Side-chain changes in a minibinder against a ClbS/DfsB family protein

The starting design is a 71-residue helical minibinder for which no settled position on the target can be assigned. That target is a ClbS/DfsB family four-helix bundle protein from a Chloroflexota bacterium, or possibly one domain of it. All structures and outcomes described here are computed, and none has been measured.

Target sequence: MDAEAIQEMLLQDRQEWDSLVAALEKHPHEPLHDPESPDWVSRDVYTHLASWMEHSTCDLEAHLAGRTLSPLDGTDDEINAAFQTAHNHMSLDEARAWAQREFARRIEAIKAVPLQRWDPILEAAARADGAQHYRAHHGYIAVFRST

Starting binder sequence: PRRTLLEALERALKERYEDDPAIAEFFRRFLDALRRNINAARRFEFSDYDPRRVYRRILNFLIEAQDIIDR

Predicted structure:
Amino acid sequence: MDAEAIQEMLLQDRQEWDSLVAALEKHPHEPLHDPESPDWVSRDVYTHLASWMEHSTCDLEAHLAGRTLSPLDGTDDEINAAFQTAHNHMSLDEARAWAQREFARRIEAIKAVPLQRWDPILEAAARADGAQHYRAHHGYIAVFRST
Amino acid sequence: PRRTLLEALERALKERYEDDPAIAEFFRRFLDALRRNINAARRFEFSDYDPRRVYRRILNFLIEAQDIIDR
């Protein structure tokens, strides 16, 4: 990745994150009607994204440090269910704060990569839980909740 | 089926990742390695595309391909 591509990625990350957060805060205790998890409320999306951002940031940092990466065990559905079960005790305020910290940590980890060190594994780790993932969750919220 | 898998990956690369040349080139290298080593291709599970997890699946694919190539 060159500097222009990194700046475009960071811009999209901020824009899509801010858009998703605004949508999540409108009716935060109401089901969001995610086709995969219809009863999830905003707390659940925050803990889901925080869990994944924490993991992808660790992947990025581990690869940058020359350590071996290990995929999480299980299907995507099993992993998502385990994340939700582990964190469904959190309040909305706790989940929001955690997701915001993991978003900030992810952005700082990306900025800390020296420009010449970027390779395709770092690029995939940096993008794994960024703008595309936020947009996917915003998409079903926007369709259901017309303004 | 084996050729079909490689064609599906190449189509996805062209349709979804063509405008990111660094990711496209890295994918091309790994697709070529898989074509040269069918046993390596059998160890990769390329599940259906999911727009929520697309980069996560790319990352897992690259990790698995790198581990096999390094052995």

Every change is made in the binder, and each mutant is built on and compared with the incumbent, the best design so far.

F26I is evaluated for its effect on binding, and the predicted call is neutral. An aromatic ring in the binder's second helix gives way to a branched aliphatic group, but neither version docks reliably.

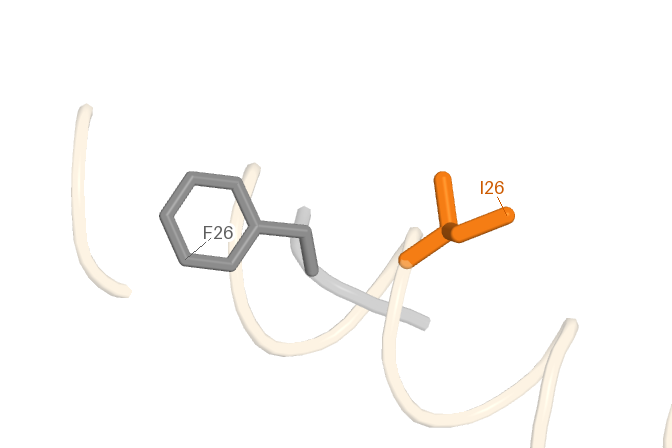
F26I, with the old binder laid onto the new pose and no target residue near enough to draw; close-ups show old side chains in gray, new ones in orange and target residues in blue. Here and below, any dashes link polar atoms that lie close in one sampled model; the text follows the consensus of the predictions, so the two can differ.

With A22Y, I63T and Q66I in place, the binder is predicted to underperform the incumbent. The second helix gains a bulky ring, while the third becomes more polar at position 63 and less so at 66. Placement remains uncertain, so contacts cannot explain the decline.

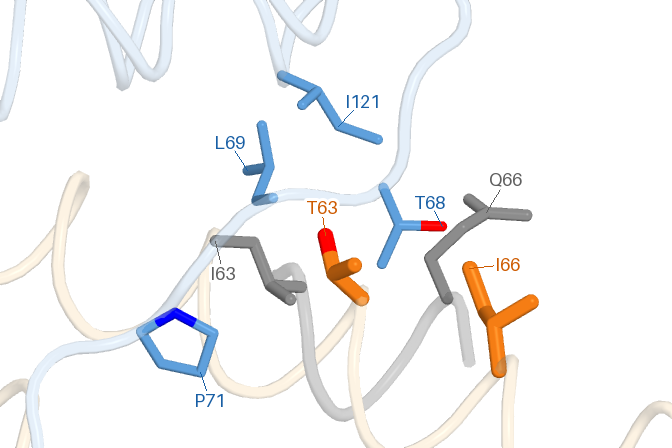
I63T and Q66I, with target Thr68, Leu69, Pro71 and Ile121.

According to the prediction, F26Q makes the binder no better or worse at holding the target. The pose is still unresolved. With a polar amide faring like the hydrophobic residues, position 26 seems to have little influence at this stage.

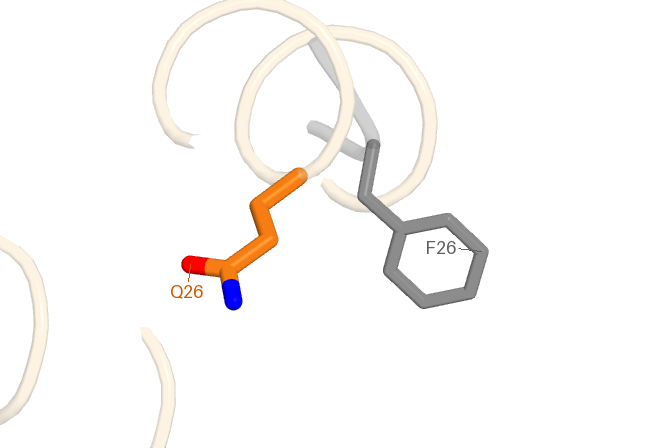
F26Q, with the old binder laid onto the new pose and no target residue within drawing range.

If the binder carries V54T, it is expected to bind about as strongly. Threonine keeps valine's branched shape in the third helix and adds a hydroxyl, but no dependable binding mode emerges.

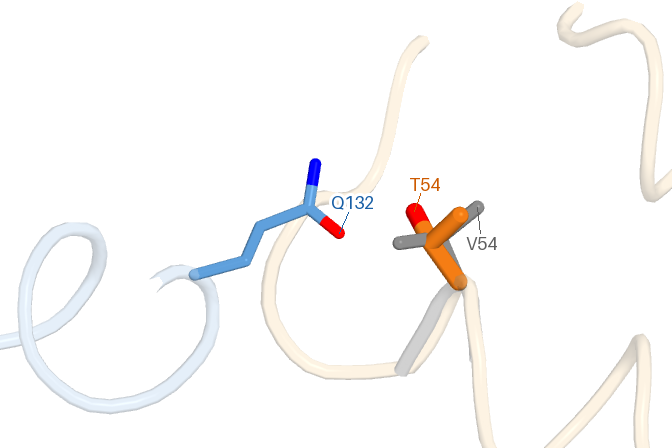
V54T, with target Gln132.

D67Q is probably tighter than the incumbent, by prediction. The binder now takes a definite position, with Gln67 in its third helix just grazing target Thr68. So faint a contact hardly explains the gain; removing a negative charge may ease the approach to an acidic surface. D67Q is carried forward.

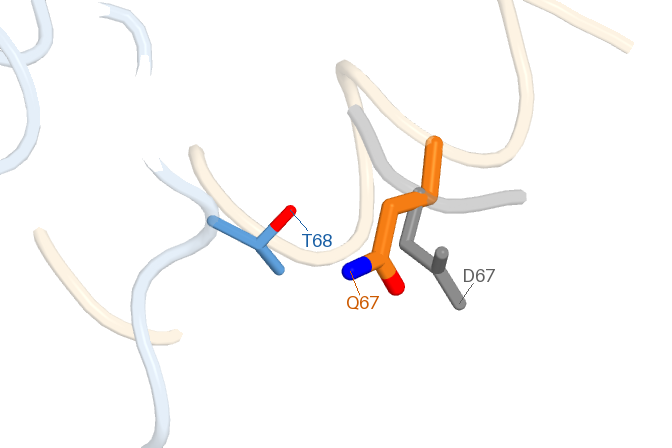
D67Q, with target Thr68.

With R56T, the binder likely ranks below the incumbent in predicted binding. Arg56, in the third helix, lies against target Trp52 and forms salt bridges with target Asp59 and Asp129. Threonine has neither the reach nor the charge for this, and the pose becomes uncertain.

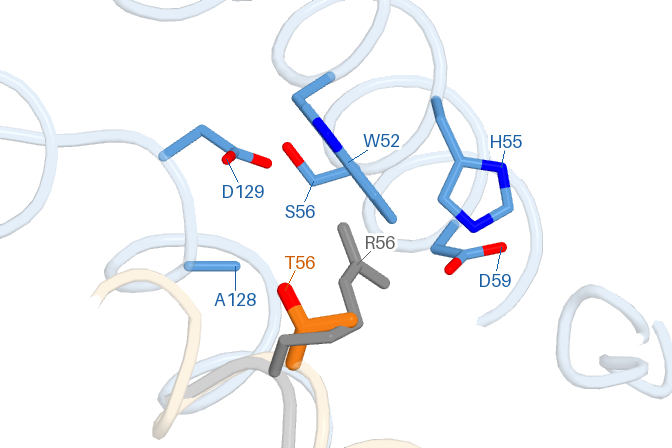
R56T, with target Trp52, Asp59 and Asp129 among the residues drawn.

The predicted call on R56E is strongly unfavorable. Again no reliable pose survives. Glutamate would bring a negative charge to the aspartates that arginine pairs with, which plausibly makes it costlier than neutral threonine.

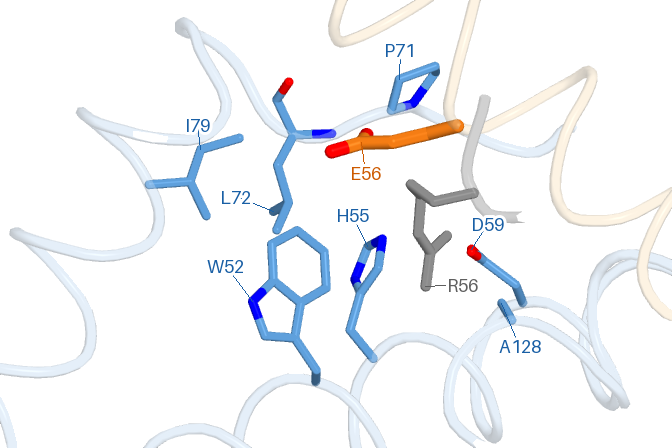
R56E laid onto the earlier design's pose, with target Trp52, His55, Asp59 and their neighbors.

With R52K in place, the binder falls short of the incumbent in the prediction. Arg52, in the loop before the third helix, pairs with target Asp34 and Glu36 and rests against Glu36, His133 and Tyr140. Lysine keeps the charge yet leaves docking unresolved, suggesting that arginine's broad, flat guanidinium group matters too.

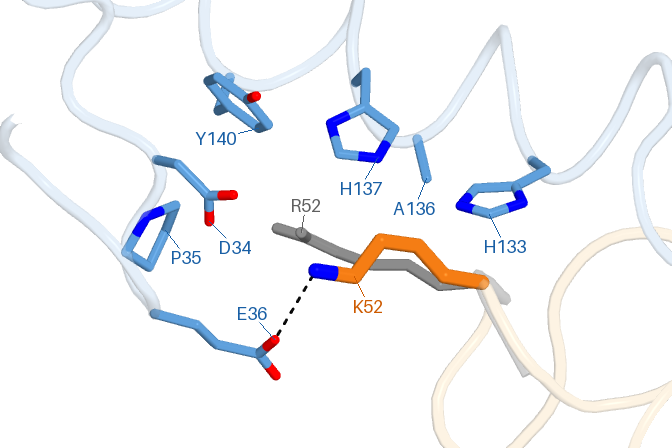
R52K, with target residues including Asp34, Glu36, His133 and Tyr140.

L59V is predicted to make the binder worse at holding the target. Binder Leu59, in the third helix, packs against target Asp59, Ala124 and Ala125. The mutant has no trustworthy pose, perhaps because valine is too short to reach the small alanines and is less suited to a helix.

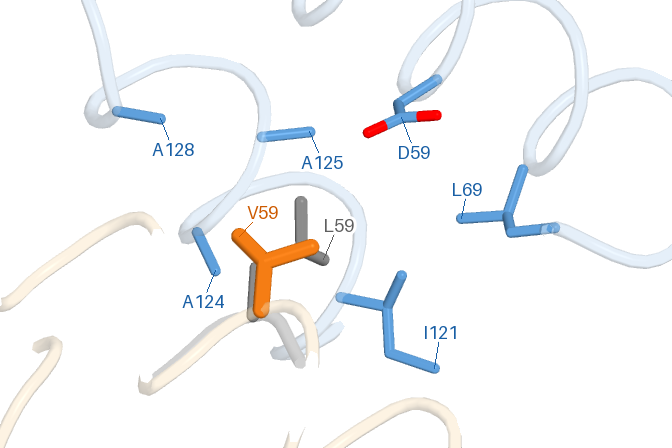
L59V, with target Asp59, Ala124, Ala125 and surrounding residues.

Given Y49I, R57Q and Q67M, the binder is expected to bind about as strongly as before. Loop position 49 has no lasting target contact with either residue. In the third helix, Gln57 gives up arginine's salt bridge to target Asp76, and Met67 loses the light touch on Thr68. Meanwhile the backbone of binder Pro51 gains a hydrogen bond to target Gln132, so gains and losses may cancel. The incumbent stays.

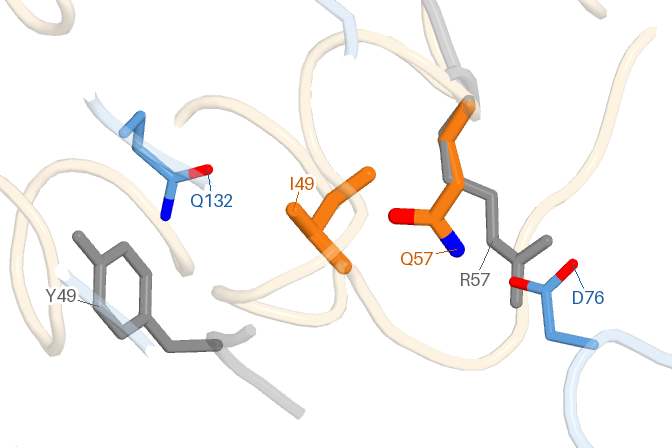
R57Q and Y49I, with target Asp76 and Gln132.

Together, F30Y, A41L and R42A give a binder predicted to be tighter than the incumbent. Tyr30, in the second helix, packs against target Pro120, where phenylalanine made no persistent contact. Loop positions 41 and 42 hold no steady contact before or after. Aromatic rings pack well on proline, but no mutant isolates that contribution. All three changes are carried forward.

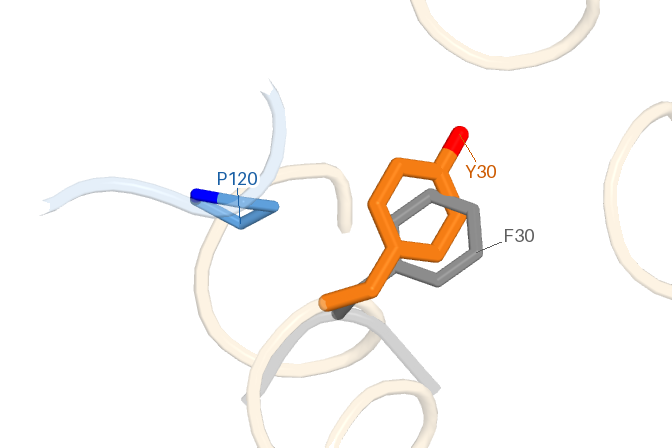
F30Y, with the old binder laid onto the new pose beside target Pro120.

With L59P, the binder likely ranks far below the incumbent in modelled binding. Leu59 here contacts target Asp59, Ile121, Ala124 and Ala125, whereas the mutant cannot be placed reliably. Proline probably both sacrifices that packing and distorts the third helix, since it lacks a backbone amide hydrogen.

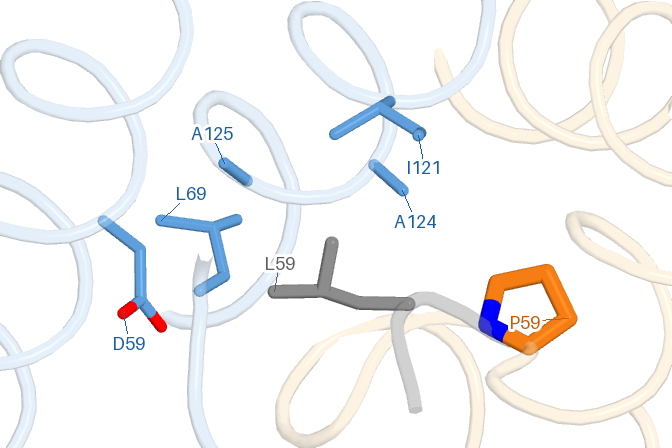
L59P laid onto the earlier design's pose, with target Asp59, Leu69, Ile121, Ala124 and Ala125.

R43K, R52Y and R71Q are evaluated together, and the predicted call is strongly unfavorable. Of these loop arginines, only Arg52 steadily engages the target, and tyrosine cannot reproduce its salt bridges to Asp34 and Glu36. That is a plausible reason why docking becomes uncertain, although the other changes may contribute.

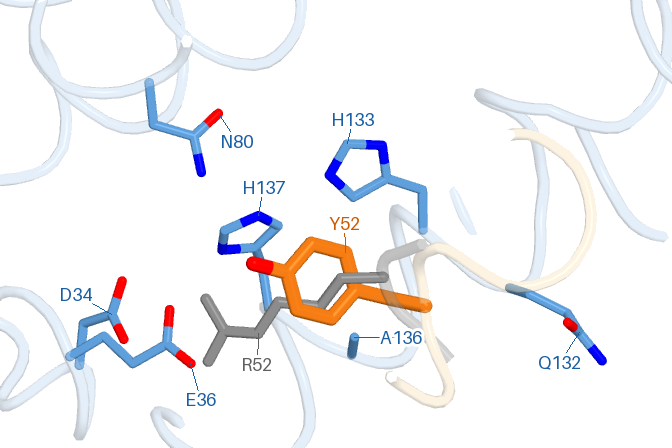
R52Y, with target residues including Asp34, Glu36 and His133.

With A12V in place, the binder is predicted to outperform the incumbent by a wide margin. Position 12, in the first helix, has no stable target contact either way, but the pose shifts. Binder Leu41 now packs against target Glu123, Ala124 and Arg127, while binder Pro51, Arg52 and Leu59 lose contact with target Ala136, His133 and Asp59, respectively. The larger valine may act indirectly, by adjusting the binder's internal packing. A12V is carried forward.

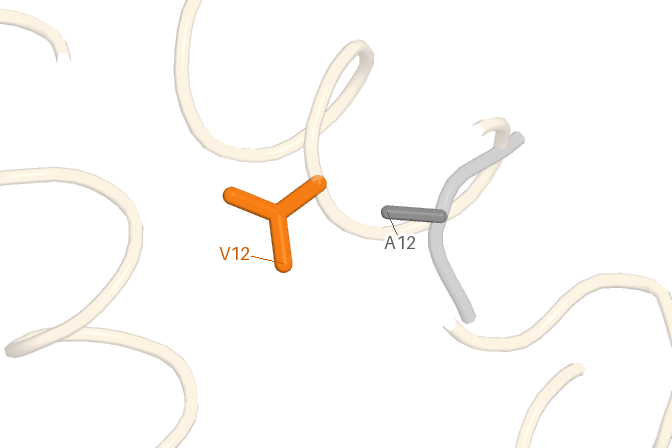
A12V, with the old binder laid onto the new pose and no target residue close enough to show.

According to the prediction, P1S makes the binder much worse at holding the target. Neither residue at the binder's amino terminus keeps contact with the target, yet Leu41 leaves target Glu123, Ala124 and Arg127, and binder Pro51 returns to target Ala136. This partly undoes the preceding rearrangement, though the contacts do not reveal why.

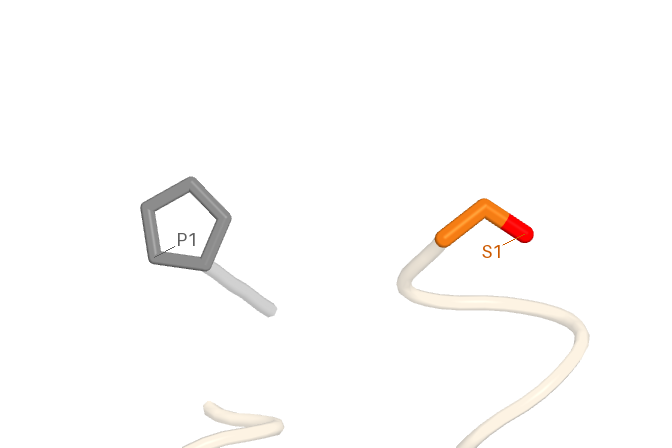
P1S, with the old binder laid onto the new pose and no nearby target residue to draw.

If the binder receives L6P, L59K and N60R, it is expected to bind far less strongly. Binder Lys59 retains packing on target Ala124 and Ala125 and adds packing and a salt bridge with target Asp59. Arg60 lies on target Pro71 as asparagine did. Elsewhere, binder Arg56 gains a salt bridge to target Asp76, and Pro51 meets target Ala136. These additions do not account for the loss. Pro6, which lacks steady target contact just as leucine did, may disrupt the first helix, but its effect is not isolated.

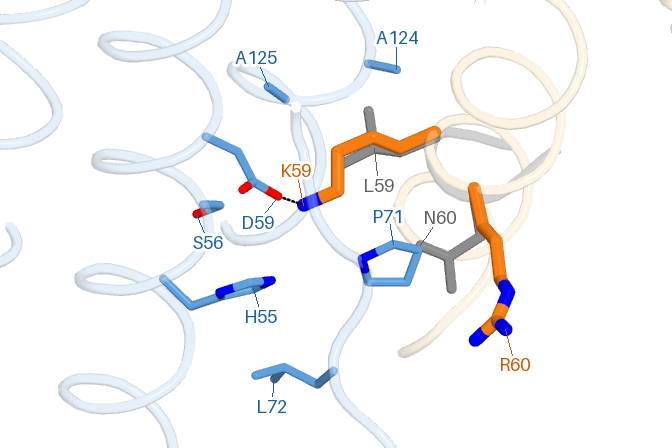
L59K and N60R, with target Asp59, Pro71, Ala124, Ala125 and nearby residues.

R52E, R53Q and Y55I together are predicted to be far looser than the incumbent. The mutant has no dependable pose. It reverses the charge facing target Asp34 and Glu36, removes the loop arginine that pairs with target Glu36, Asp76 and Asp77, and drops the third-helix ring that lies on target Arg127, Ala128 and Gln132. Any of these could contribute.

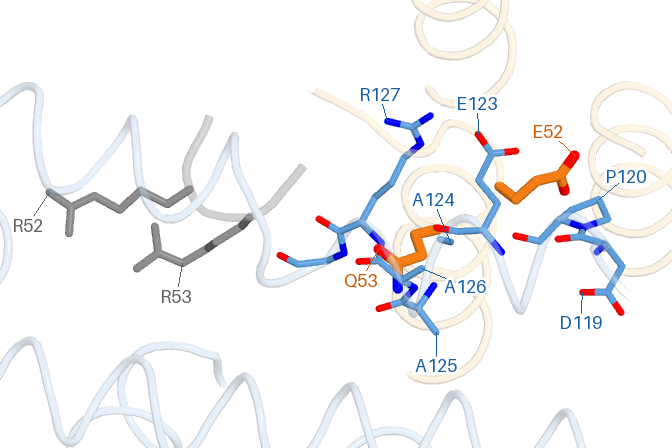
R52E and R53Q laid onto the earlier design's pose, with target residues including Pro120, Glu123 and Arg127.

With R53Q alone, the binder likely ranks below the incumbent in predicted affinity. Glutamine keeps none of arginine's contacts with target Glu36, Asp76 and Asp77, suggesting that this acidic cluster needs a positive partner. Binder Leu59 regains target Asp59, but binder Gln67 and Asp70 lose hydrogen bonds to target Ser70 and Thr68, respectively. The decline is smaller than in the triple mutant, so R52E, Y55I or both probably added to that loss.

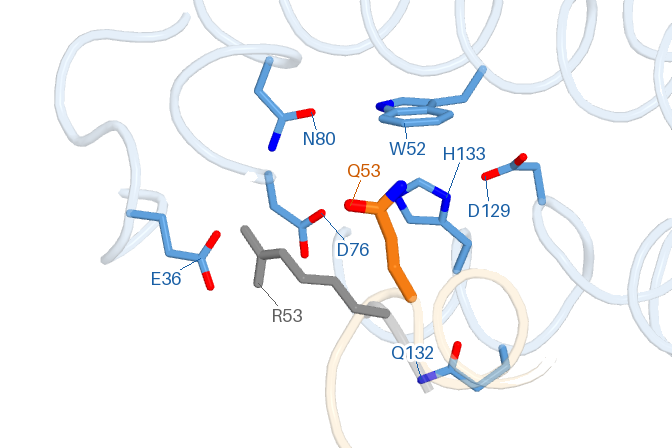
R53Q, with target residues including Glu36, Asp76 and Asn80.

The best design overall carries A12V, F30Y, A41L, R42A and D67Q. It is predicted to bind far better than the starting design, and its modelled interface is well defined.

Final binder sequence: PRRTLLEALERVLKERYEDDPAIAEFFRRYLDALRRNINALARFEFSDYDPRRVYRRILNFLIEAQQIIDR

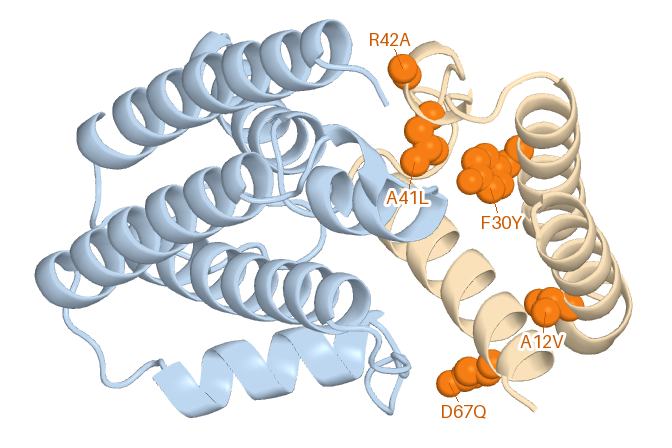
The final complex, with the target in pale blue, the binder in pale orange and side chains that differ from the start as orange spheres.

For this target, the predictions favor arginines on the binder's third helix and the loop before it, facing the acidic residues. Arg52 pairs with target Asp34 and Glu36, Arg53 with Glu36, Asp76 and Asp77, and Arg56 with Asp129 while lying on Trp52. Even lysine falls short at position 52. Arg57 pairs with target Asp76, but is replaced without net cost in one combined mutant.

Beside these charges, the predictions favor leucine at position 59, against target Ala124 and Ala125. The final model extends this packing with binder Leu41 on target Glu123, Ala124 and Arg127, Tyr55 on Arg127, Ala128 and Gln132, Ile38 and Leu62 on Pro120, and Ile63 on Leu69, Ser70 and Pro71, though these are not tested singly. At the helix end, glutamine is preferred to aspartate at position 67, where it hydrogen-bonds to target Ser70 and the Leu69 backbone. Away from the interface, Val12 and Pro1 are favored, apparently through their influence on the pose. The changes to avoid are neutralizing or reversing the charges at binder positions 52, 53 and 56, and shortening Leu59 or replacing it with proline.